Client: My target is the BRCT domain of DNA ligase from Mycoplasmopsis pulmonis: IQSTKLENKTFLITGTLEKPRDFYKNLIIQNGGIISSSISKKLDYLIVGQNPGSKEKKAMELNIKIIDEEFLKKMLE

The starting binder is a nanobody: EVQLVESGGGVVQPGRSLRLSCAASGFTFSSTFMHWVRQAPGKGLEWIGYIERAGSTFYNPSLKSLVTISRDDSTNTLYLQMNSLRAEDTAIYYCAKDYPVFGGANHLANLDYWGKGTLVTVSS

Computed backbone of the complex, before any changes:
């Protein structure tokens, strides 16, 4: 892995981002992060791209932190 | 009603340590990301960092070596530990509640409720 900057943090990606989702998933994993398969109370961060659908509303209901690509990039700086 | 009350500020000599507290009420503290922010005299707001629901932290890189944020969910209390204080750390220190729905990468835009602040003066 490339770093531990995202260690113990769980992420889910929804909607369309600038690059393919696999790019961001690999970036997260390389920095110690965990990719979740579903939205639940255990999820730390929902990364929202364009047209995110119902997952954004679910995240609001569960008090899950909603972030974008720029926020993720800042976490890695 | 959300209330955030900071305490522990005061005058401290350079090189010393200080721990600030923030008493929280009016929301489910244990499920909420919490932040510290400071404002030096004549300067803008500077985001210090946040602590997640599970206790992991994320810091402003320029301040990471100075600060540690912790929380005690049993007493609804947020803490800021500051070490090796310098004159430039003189500021009003605020705790603030995260609003998880919006705000992007600007951490300050993600904060919906703020305390009134506690003044820390680092002076010989």
């Amino acid at each position: 892995i490339q770093s531990t900057k995202l260690e113990n943090k769980t992420f889910l990606i929804t909607g369309t981002l600038e690059k393919p989702r696999d790019f961001y998933k690999n970036l997260i994993i390389q920095n110690g992060g965990i990719i979740s398969s579903s939205i639940s109370k255990k999820l730390d961060y929902l990364i929202v791209g364009q047209n995110p659908g119902s997952k954004e509303k679910k995240a609001m209901e569960l008090n899950i932190k909603i972030i974008d690509e720029e926020f993720l990039k800042k976490m890695l700086e | 009603e959300v209330q955030l009350v900071e305490s522990g500020g005061g005058v401290v000599q350079p090189g010393r340590s200080l721990r600030l507290s923030c008493a929280a009420s009016g929301f489910t503290f244990s499920s909420t990301f919490m932040h510290w922010v400071r404002q030096a005299p004549g300067k803008g707001l500077e985001w210090i960092g946040y602590i997640e629901r599970a206790g992991s932290t994320f810091y402003n890189p320029s301040l990471k070596s100075l600060v540690t944020i912790s929380r005690d969910d049993s007493t609804n209390t947020l803490y800021l530990q500051m070490n090796s204080l310098r004159a430039e750390d003189t500021a009003i220190y605020y705790c603030a509640k995260d609003y998880p729905v919006f705000g992007g990468a600007n951490h300050l835009a993600n904060l919906d409720y703020w305390g009134k602040g506690t003044l820390v003066t680092v002076s010989s």

How does it sit on the target?

Consultant: The structures and binding effects I describe all come from computation, not measurement. Numbering runs sequentially along each chain, without an antibody scheme.

In CDR1, F33 rests against target Y45 and K65. In CDR2, Y50 and E52 hydrogen-bond to that same Y45, E52 pairs with target K9, and R53 hydrogen-bonds to the backbone of two target loops. In CDR3, D98 forms a salt bridge with target K65, while A105 and H107 lie against the target helix carrying E70, F71 and K74.

Client: After the binder replacement D98E, does binding go down?

Consultant: Yes, predicted binding goes down. The design with glutamate has no reliable pose. The charge is unchanged, so the salt bridge to target K65 may depend on aspartate's shorter reach. The start remains our working design.

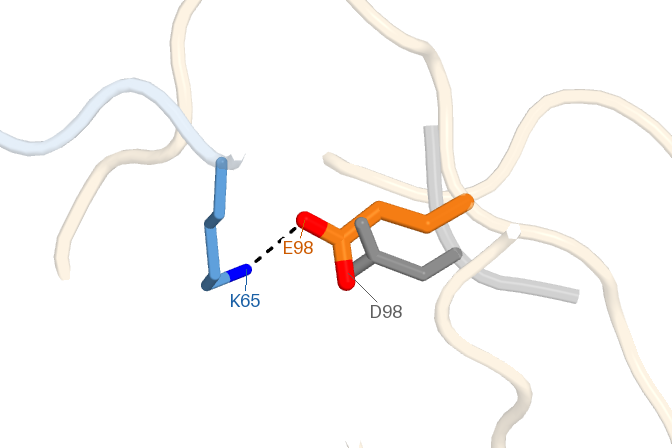
D98E beside target K65, with the old side chain gray, the new one orange and target residues blue. The close-ups each come from a single predicted structure, whose polar contacts are dashed; the text goes by what most predictions agree on, which may be fewer bonds.

Client: Imagine a version that differs only by T32Y. How does its affinity compare?

Consultant: Its predicted affinity is far higher. T32 in CDR1 only grazes target N63, whereas tyrosine packs against it, suggesting that the ring fills space threonine cannot reach. Elsewhere, binder R53 gains a salt bridge to target D44, and binder F58 and P100 meet target F71 and M60, respectively. Binder S31 and P100 lose backbone hydrogen bonds, and A105 leaves target K74. T32Y enters the working design.

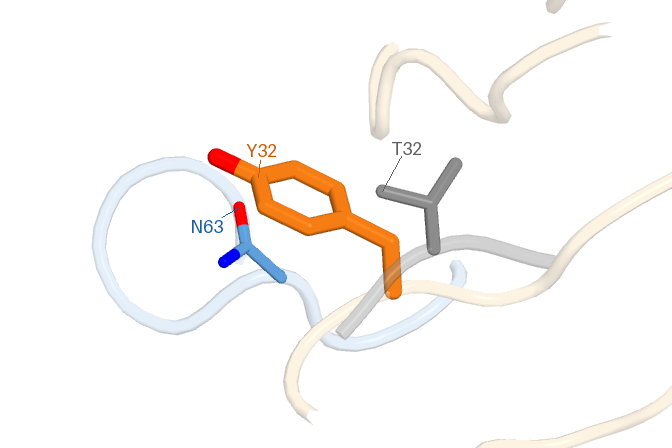
T32Y beside target N63.

Client: Give me a verdict on Y32R with F102H: tighter, looser or the same?

Consultant: Far looser, by prediction. Y32 packs against target N63, and F102 in CDR3 covers target I66, I67 and D68. With both replaced, the binder cannot be placed with confidence. More polar side chains probably suit these packing roles poorly, though I cannot divide the blame. Neither is kept.

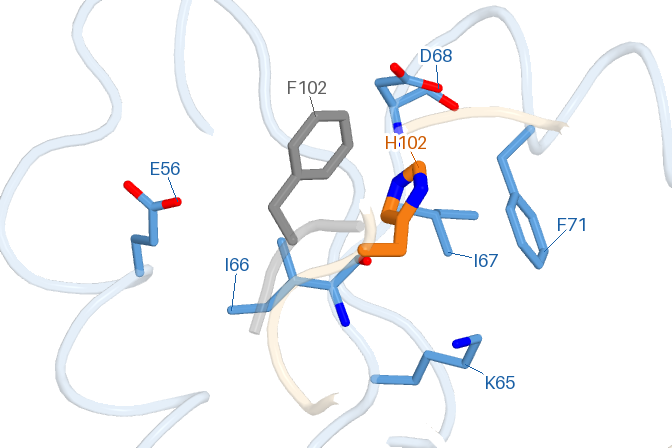
F102H with target I66, I67, D68 and their neighbors.

Client: Does binding drop with R53D and G104N together?

Consultant: Yes, it is predicted to drop sharply. R53 hydrogen-bonds to the backbone of target K41, L43 and L62 and pairs with D44, while binder G104 just brushes target F71. The new design has no dependable pose. Aspartate cannot donate those bonds and would face a like charge, a plausible cause, although G104N may contribute. The working design stands.

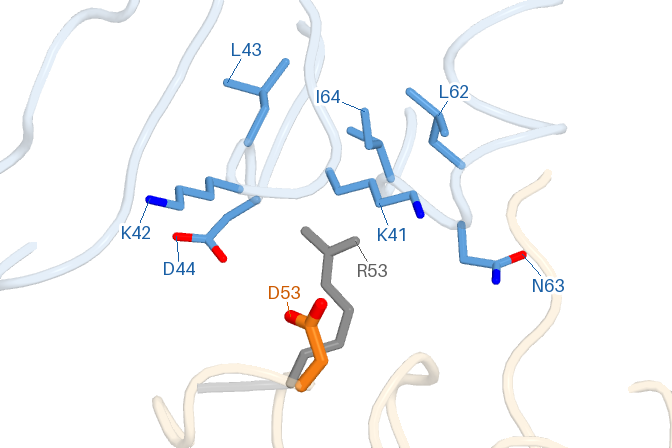
R53D overlaid on the earlier pose, near target K41, L43, D44 and L62.

Client: Suppose the only difference is Y50R. What happens to affinity?

Consultant: Computed affinity is much lower. Y50 hydrogen-bonds to target Y45 and lies against Y45, K65 and F71. Arginine yields no convincing arrangement, perhaps because it removes a ring from an aromatic cluster and brings positive charge near a lysine. Y50 stays.

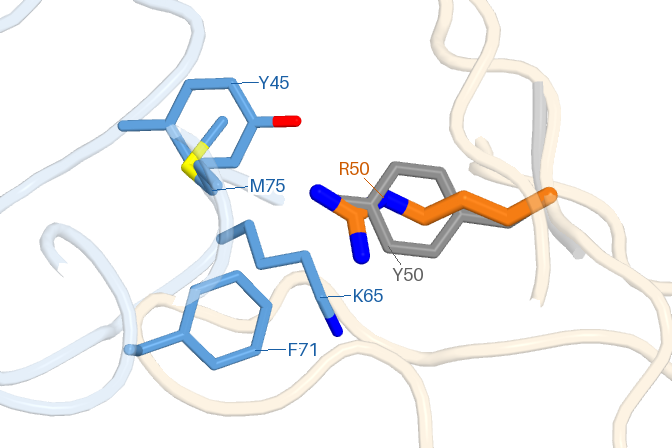
Y50R overlaid on the earlier pose, among target Y45, K65, F71 and M75.

Client: Is R53W tighter, looser or the same?

Consultant: Much looser in the predictions. Arginine's flexible chain ends in a group that donates hydrogen bonds in several directions, here to the backbone of target K41, L43 and L62. Tryptophan is rigid and neutral, with a single side-chain donor, and leaves the pose uncertain. Bulk alone appears to be no substitute, so R53 stays.

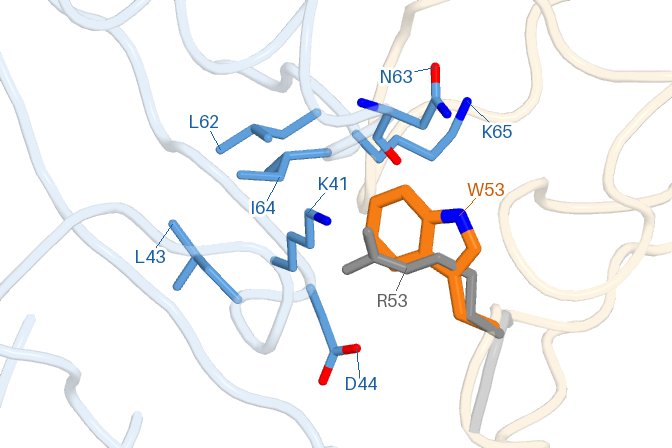
R53W overlaid on the earlier pose, near target K41, L43, D44 and L62.

Client: With F33V and F102V, does binding go down?

Consultant: Yes, predicted binding falls a long way. In the working design, F33 rests on target D44, Y45 and K65, and binder F102 covers target I66 through D68. The double replacement has no trustworthy pose. Short, branched valines probably cannot span those surfaces, but their separate costs are unknown. Both phenylalanines remain.

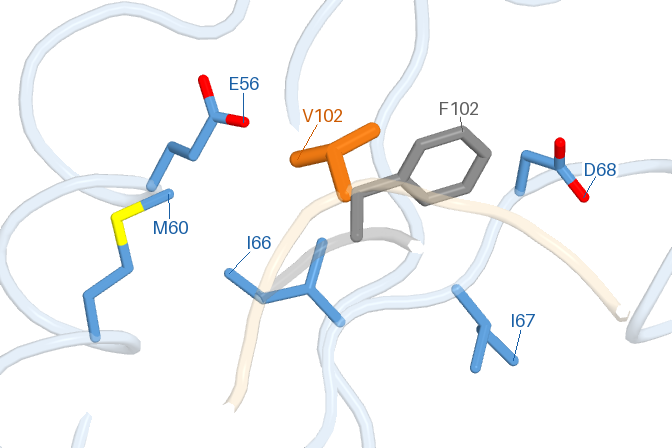
F102V with target E56, M60, I66, I67 and D68.

Client: Picture the working design with Y32F and P100T. How does it compare?

Consultant: Its expected affinity is far lower. Binder Y32 and P100 both touch target N63, and the proline also meets target M60. No clear pose emerges after the change. Losing proline may loosen CDR3, or the tyrosine hydroxyl may matter; this pair cannot tell us which. Neither carries forward.

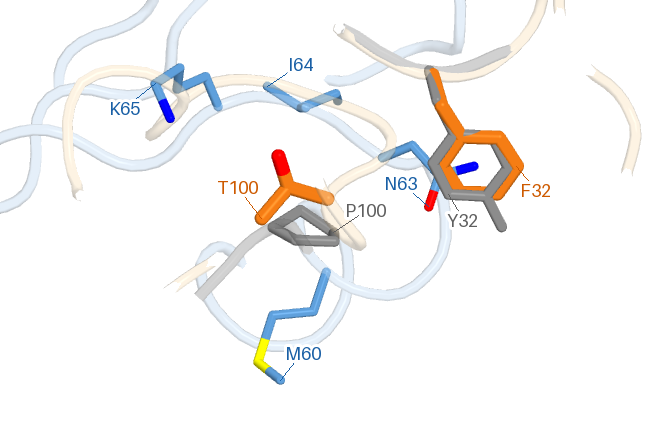
P100T and Y32F overlaid on the earlier pose, with target M60, N63, I64 and K65.

Client: What is your verdict on A54S with F58L?

Consultant: Tighter, as modelled. In CDR2, A54 has no steady contact, while serine lightly touches target N8 and D44. Binder F58 packs against target F71 and M75, while leucine here keeps only M75. Binder A105 also regains target K74. A hydroxyl may suit the polar loops, or leucine may fit the helix more easily, but neither can take sole credit. Both join T32Y in the working design.

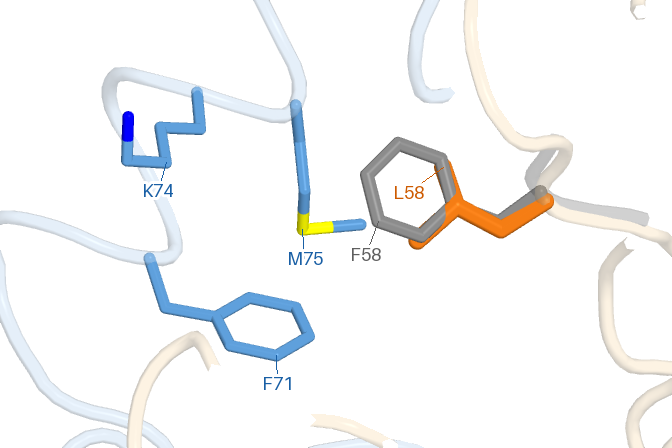
F58L beside target F71, K74 and M75.

Client: Does F33L reduce binding?

Consultant: Yes, it lowers predicted binding. F33 contacts both Y45 and K65 on the target, and leucine retains only K65. Binder S56 gains a hydrogen bond to target K9, but that apparently does not repay the lost contact between aromatic rings. F33 stays.

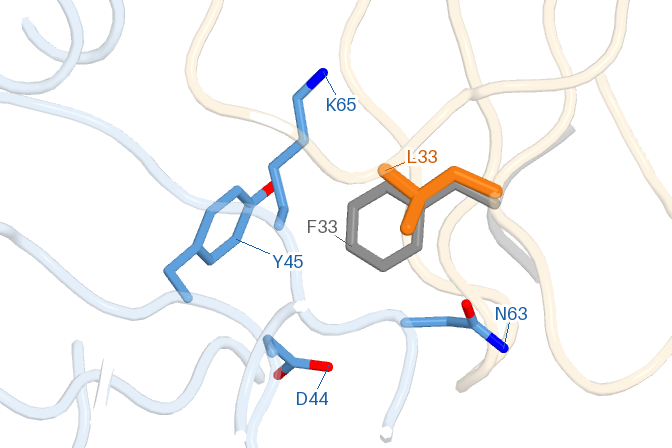
F33L with target D44, Y45, N63 and K65.

Client: Imagine adding Y50S and S56N. Where does affinity end up?

Consultant: Far lower, according to the prediction. Y50 hydrogen-bonds to target Y45 and packs against it and K65, whereas binder S56 only skims target E7, N8 and K9. The new design has no reliable placement. I suspect serine is too short to do the tyrosine's job, though the pair does not isolate that. The working design is unchanged.

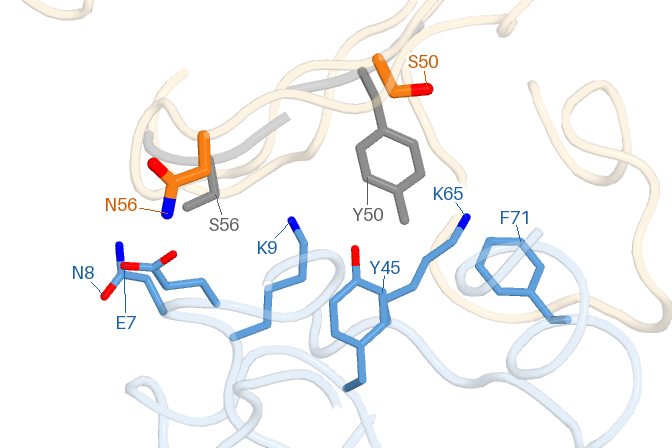
Y50S and S56N with target E7, N8, K9, Y45, K65 and F71.

Client: Tighter, looser or the same for E52L?

Consultant: Far looser, as computed. E52 forms a salt bridge with target K9 and a hydrogen bond with Y45, despite sitting near the like charge of target D44. Leucine would remove that repulsion but can make neither bond, and its pose is unresolved. The polar contacts seem to outweigh the repulsion, and E52 stays.

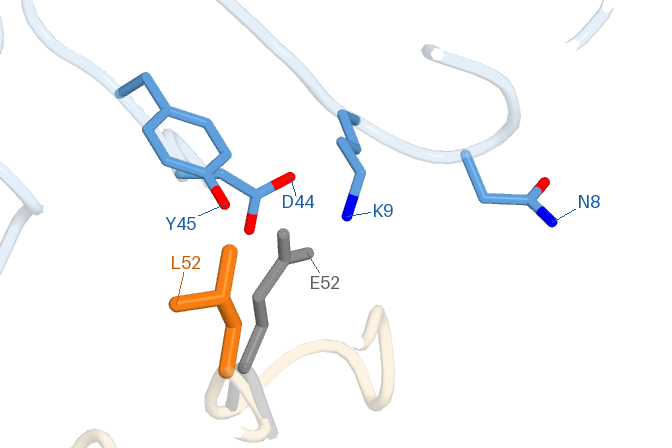
E52L overlaid on the earlier pose, near target N8, K9, D44 and Y45.

Client: After A105L, does binding go down?

Consultant: No, predicted binding goes up instead. In the working design, A105 in CDR3 packs only against target K74. Leucine reaches E70, F71 and K74 along that helix. The larger nonpolar side chain probably covers more of the aromatic ring and the carbon stems of its charged neighbors. A105L joins the working design.

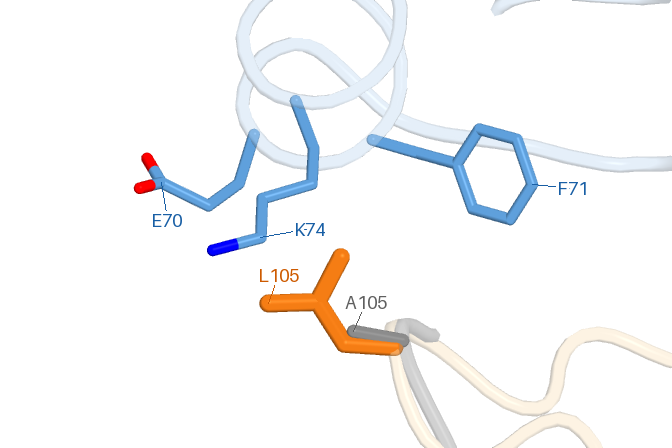
A105L beside target E70, F71 and K74.

Client: Consider a version differing by S56N and F102M. How does its affinity compare?

Consultant: Its predicted affinity is roughly unchanged. Asparagine skims target E7, N8 and K9 just as serine does. Methionine keeps phenylalanine's contacts with target I66, I67 and D68 and adds V48. This suggests that a long nonpolar side chain can stand in for the ring, and that an extra contact need not bring a gain. Neither replacement is adopted.

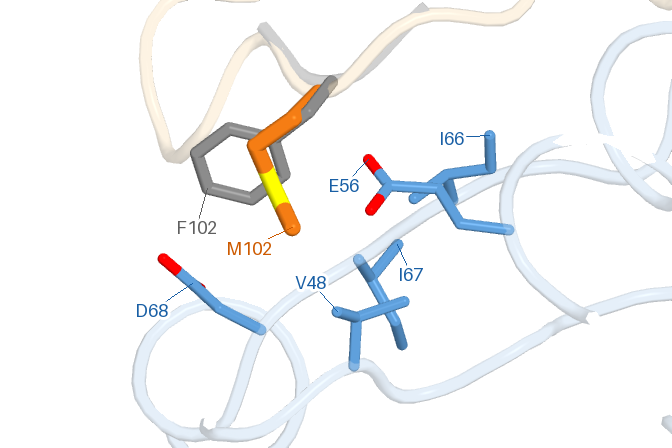
F102M with target V48, E56, I66, I67 and D68.

Client: Your verdict on G104F?

Consultant: Looser, by prediction. Like glycine, phenylalanine hardly touches target F71. Elsewhere, binder Y32 and P100 gain hydrogen bonds to target N63 and I66, and binder V101 meets target M60. However, binder S31 loses its bond to target N63, and binder Y50 and L58 lose packing against target Y45 and F71, respectively. These mixed shifts do not clearly explain the result; glycine may permit a loop shape that phenylalanine disfavors. G104 stays.

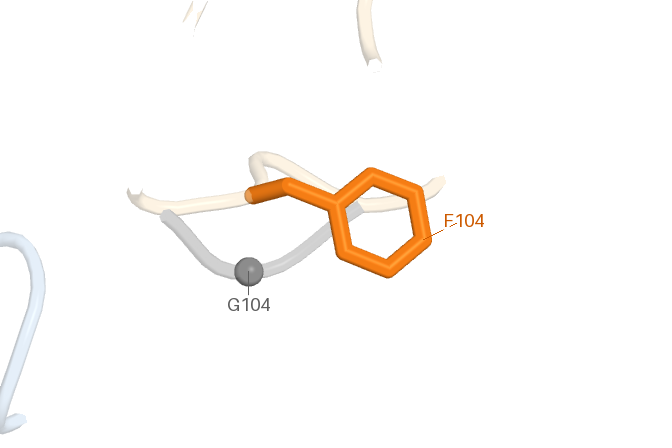
G104F on the binder, with no target residue close enough to draw.

Client: Does binding decline with R53S?

Consultant: Yes, it is predicted to decline steeply. R53 links the backbone of target K41, L43 and L62, and with serine there is no credible pose. Serine is probably too short to bridge those loops. Together with the tryptophan result, this points to a need for both reach and multiple hydrogen-bond donors. R53 is retained.

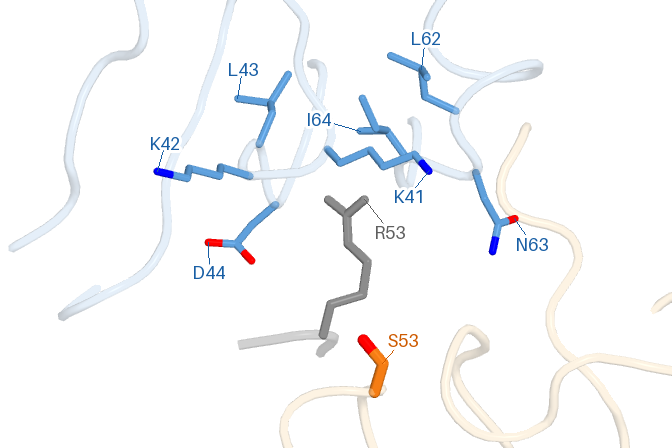
R53S overlaid on the earlier pose, near target K41, L43, D44 and L62.

Client: Which design ranks highest overall?

Consultant: The one carrying T32Y, A54S, F58L and A105L. It has a confidently modelled interface and is predicted to bind far better than the start, though whether it really binds is unknown. Its sequence is: EVQLVESGGGVVQPGRSLRLSCAASGFTFSSYFMHWVRQAPGKGLEWIGYIERSGSTLYNPSLKSLVTISRDDSTNTLYLQMNSLRAEDTAIYYCAKDYPVFGGLNHLANLDYWGKGTLVTVSS

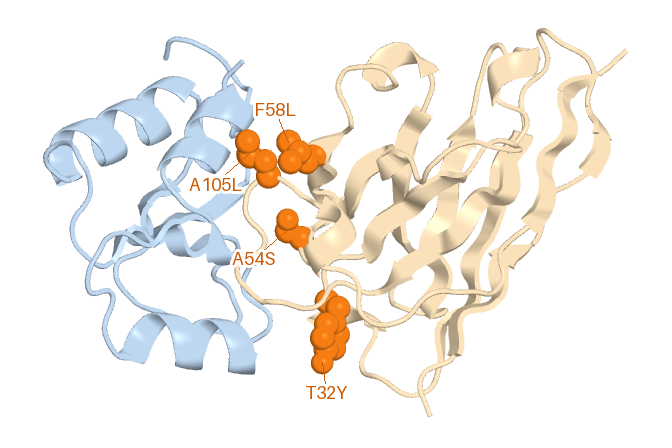
The whole final complex, with the target pale blue, the binder pale orange and side chains that differ from the start as orange spheres.

Client: So what does this target want from a binder?

Consultant: The predictions favor aromatic rings at binder positions 33 and 50 against target Y45 and K65, surrounded by well-matched polar groups. Those are binder E52 for target K9 and Y45, binder D98 for target K65, and binder R53 for the target's loop backbone.

Around that center, they favor tyrosine at 32 against target N63, leucine at 105 against the target helix, and phenylalanine or apparently methionine at 102 over target I66 through D68. Binder S54 and L58 are supported only as a pair.

They argue against shrinking the central rings, replacing the binder's R53 or E52, lengthening its D98 or putting bulk at G104. Keeping binder P100 also looks prudent, though that evidence comes from a double replacement. Added size is favored where it reaches more target surface while leaving the central contacts intact.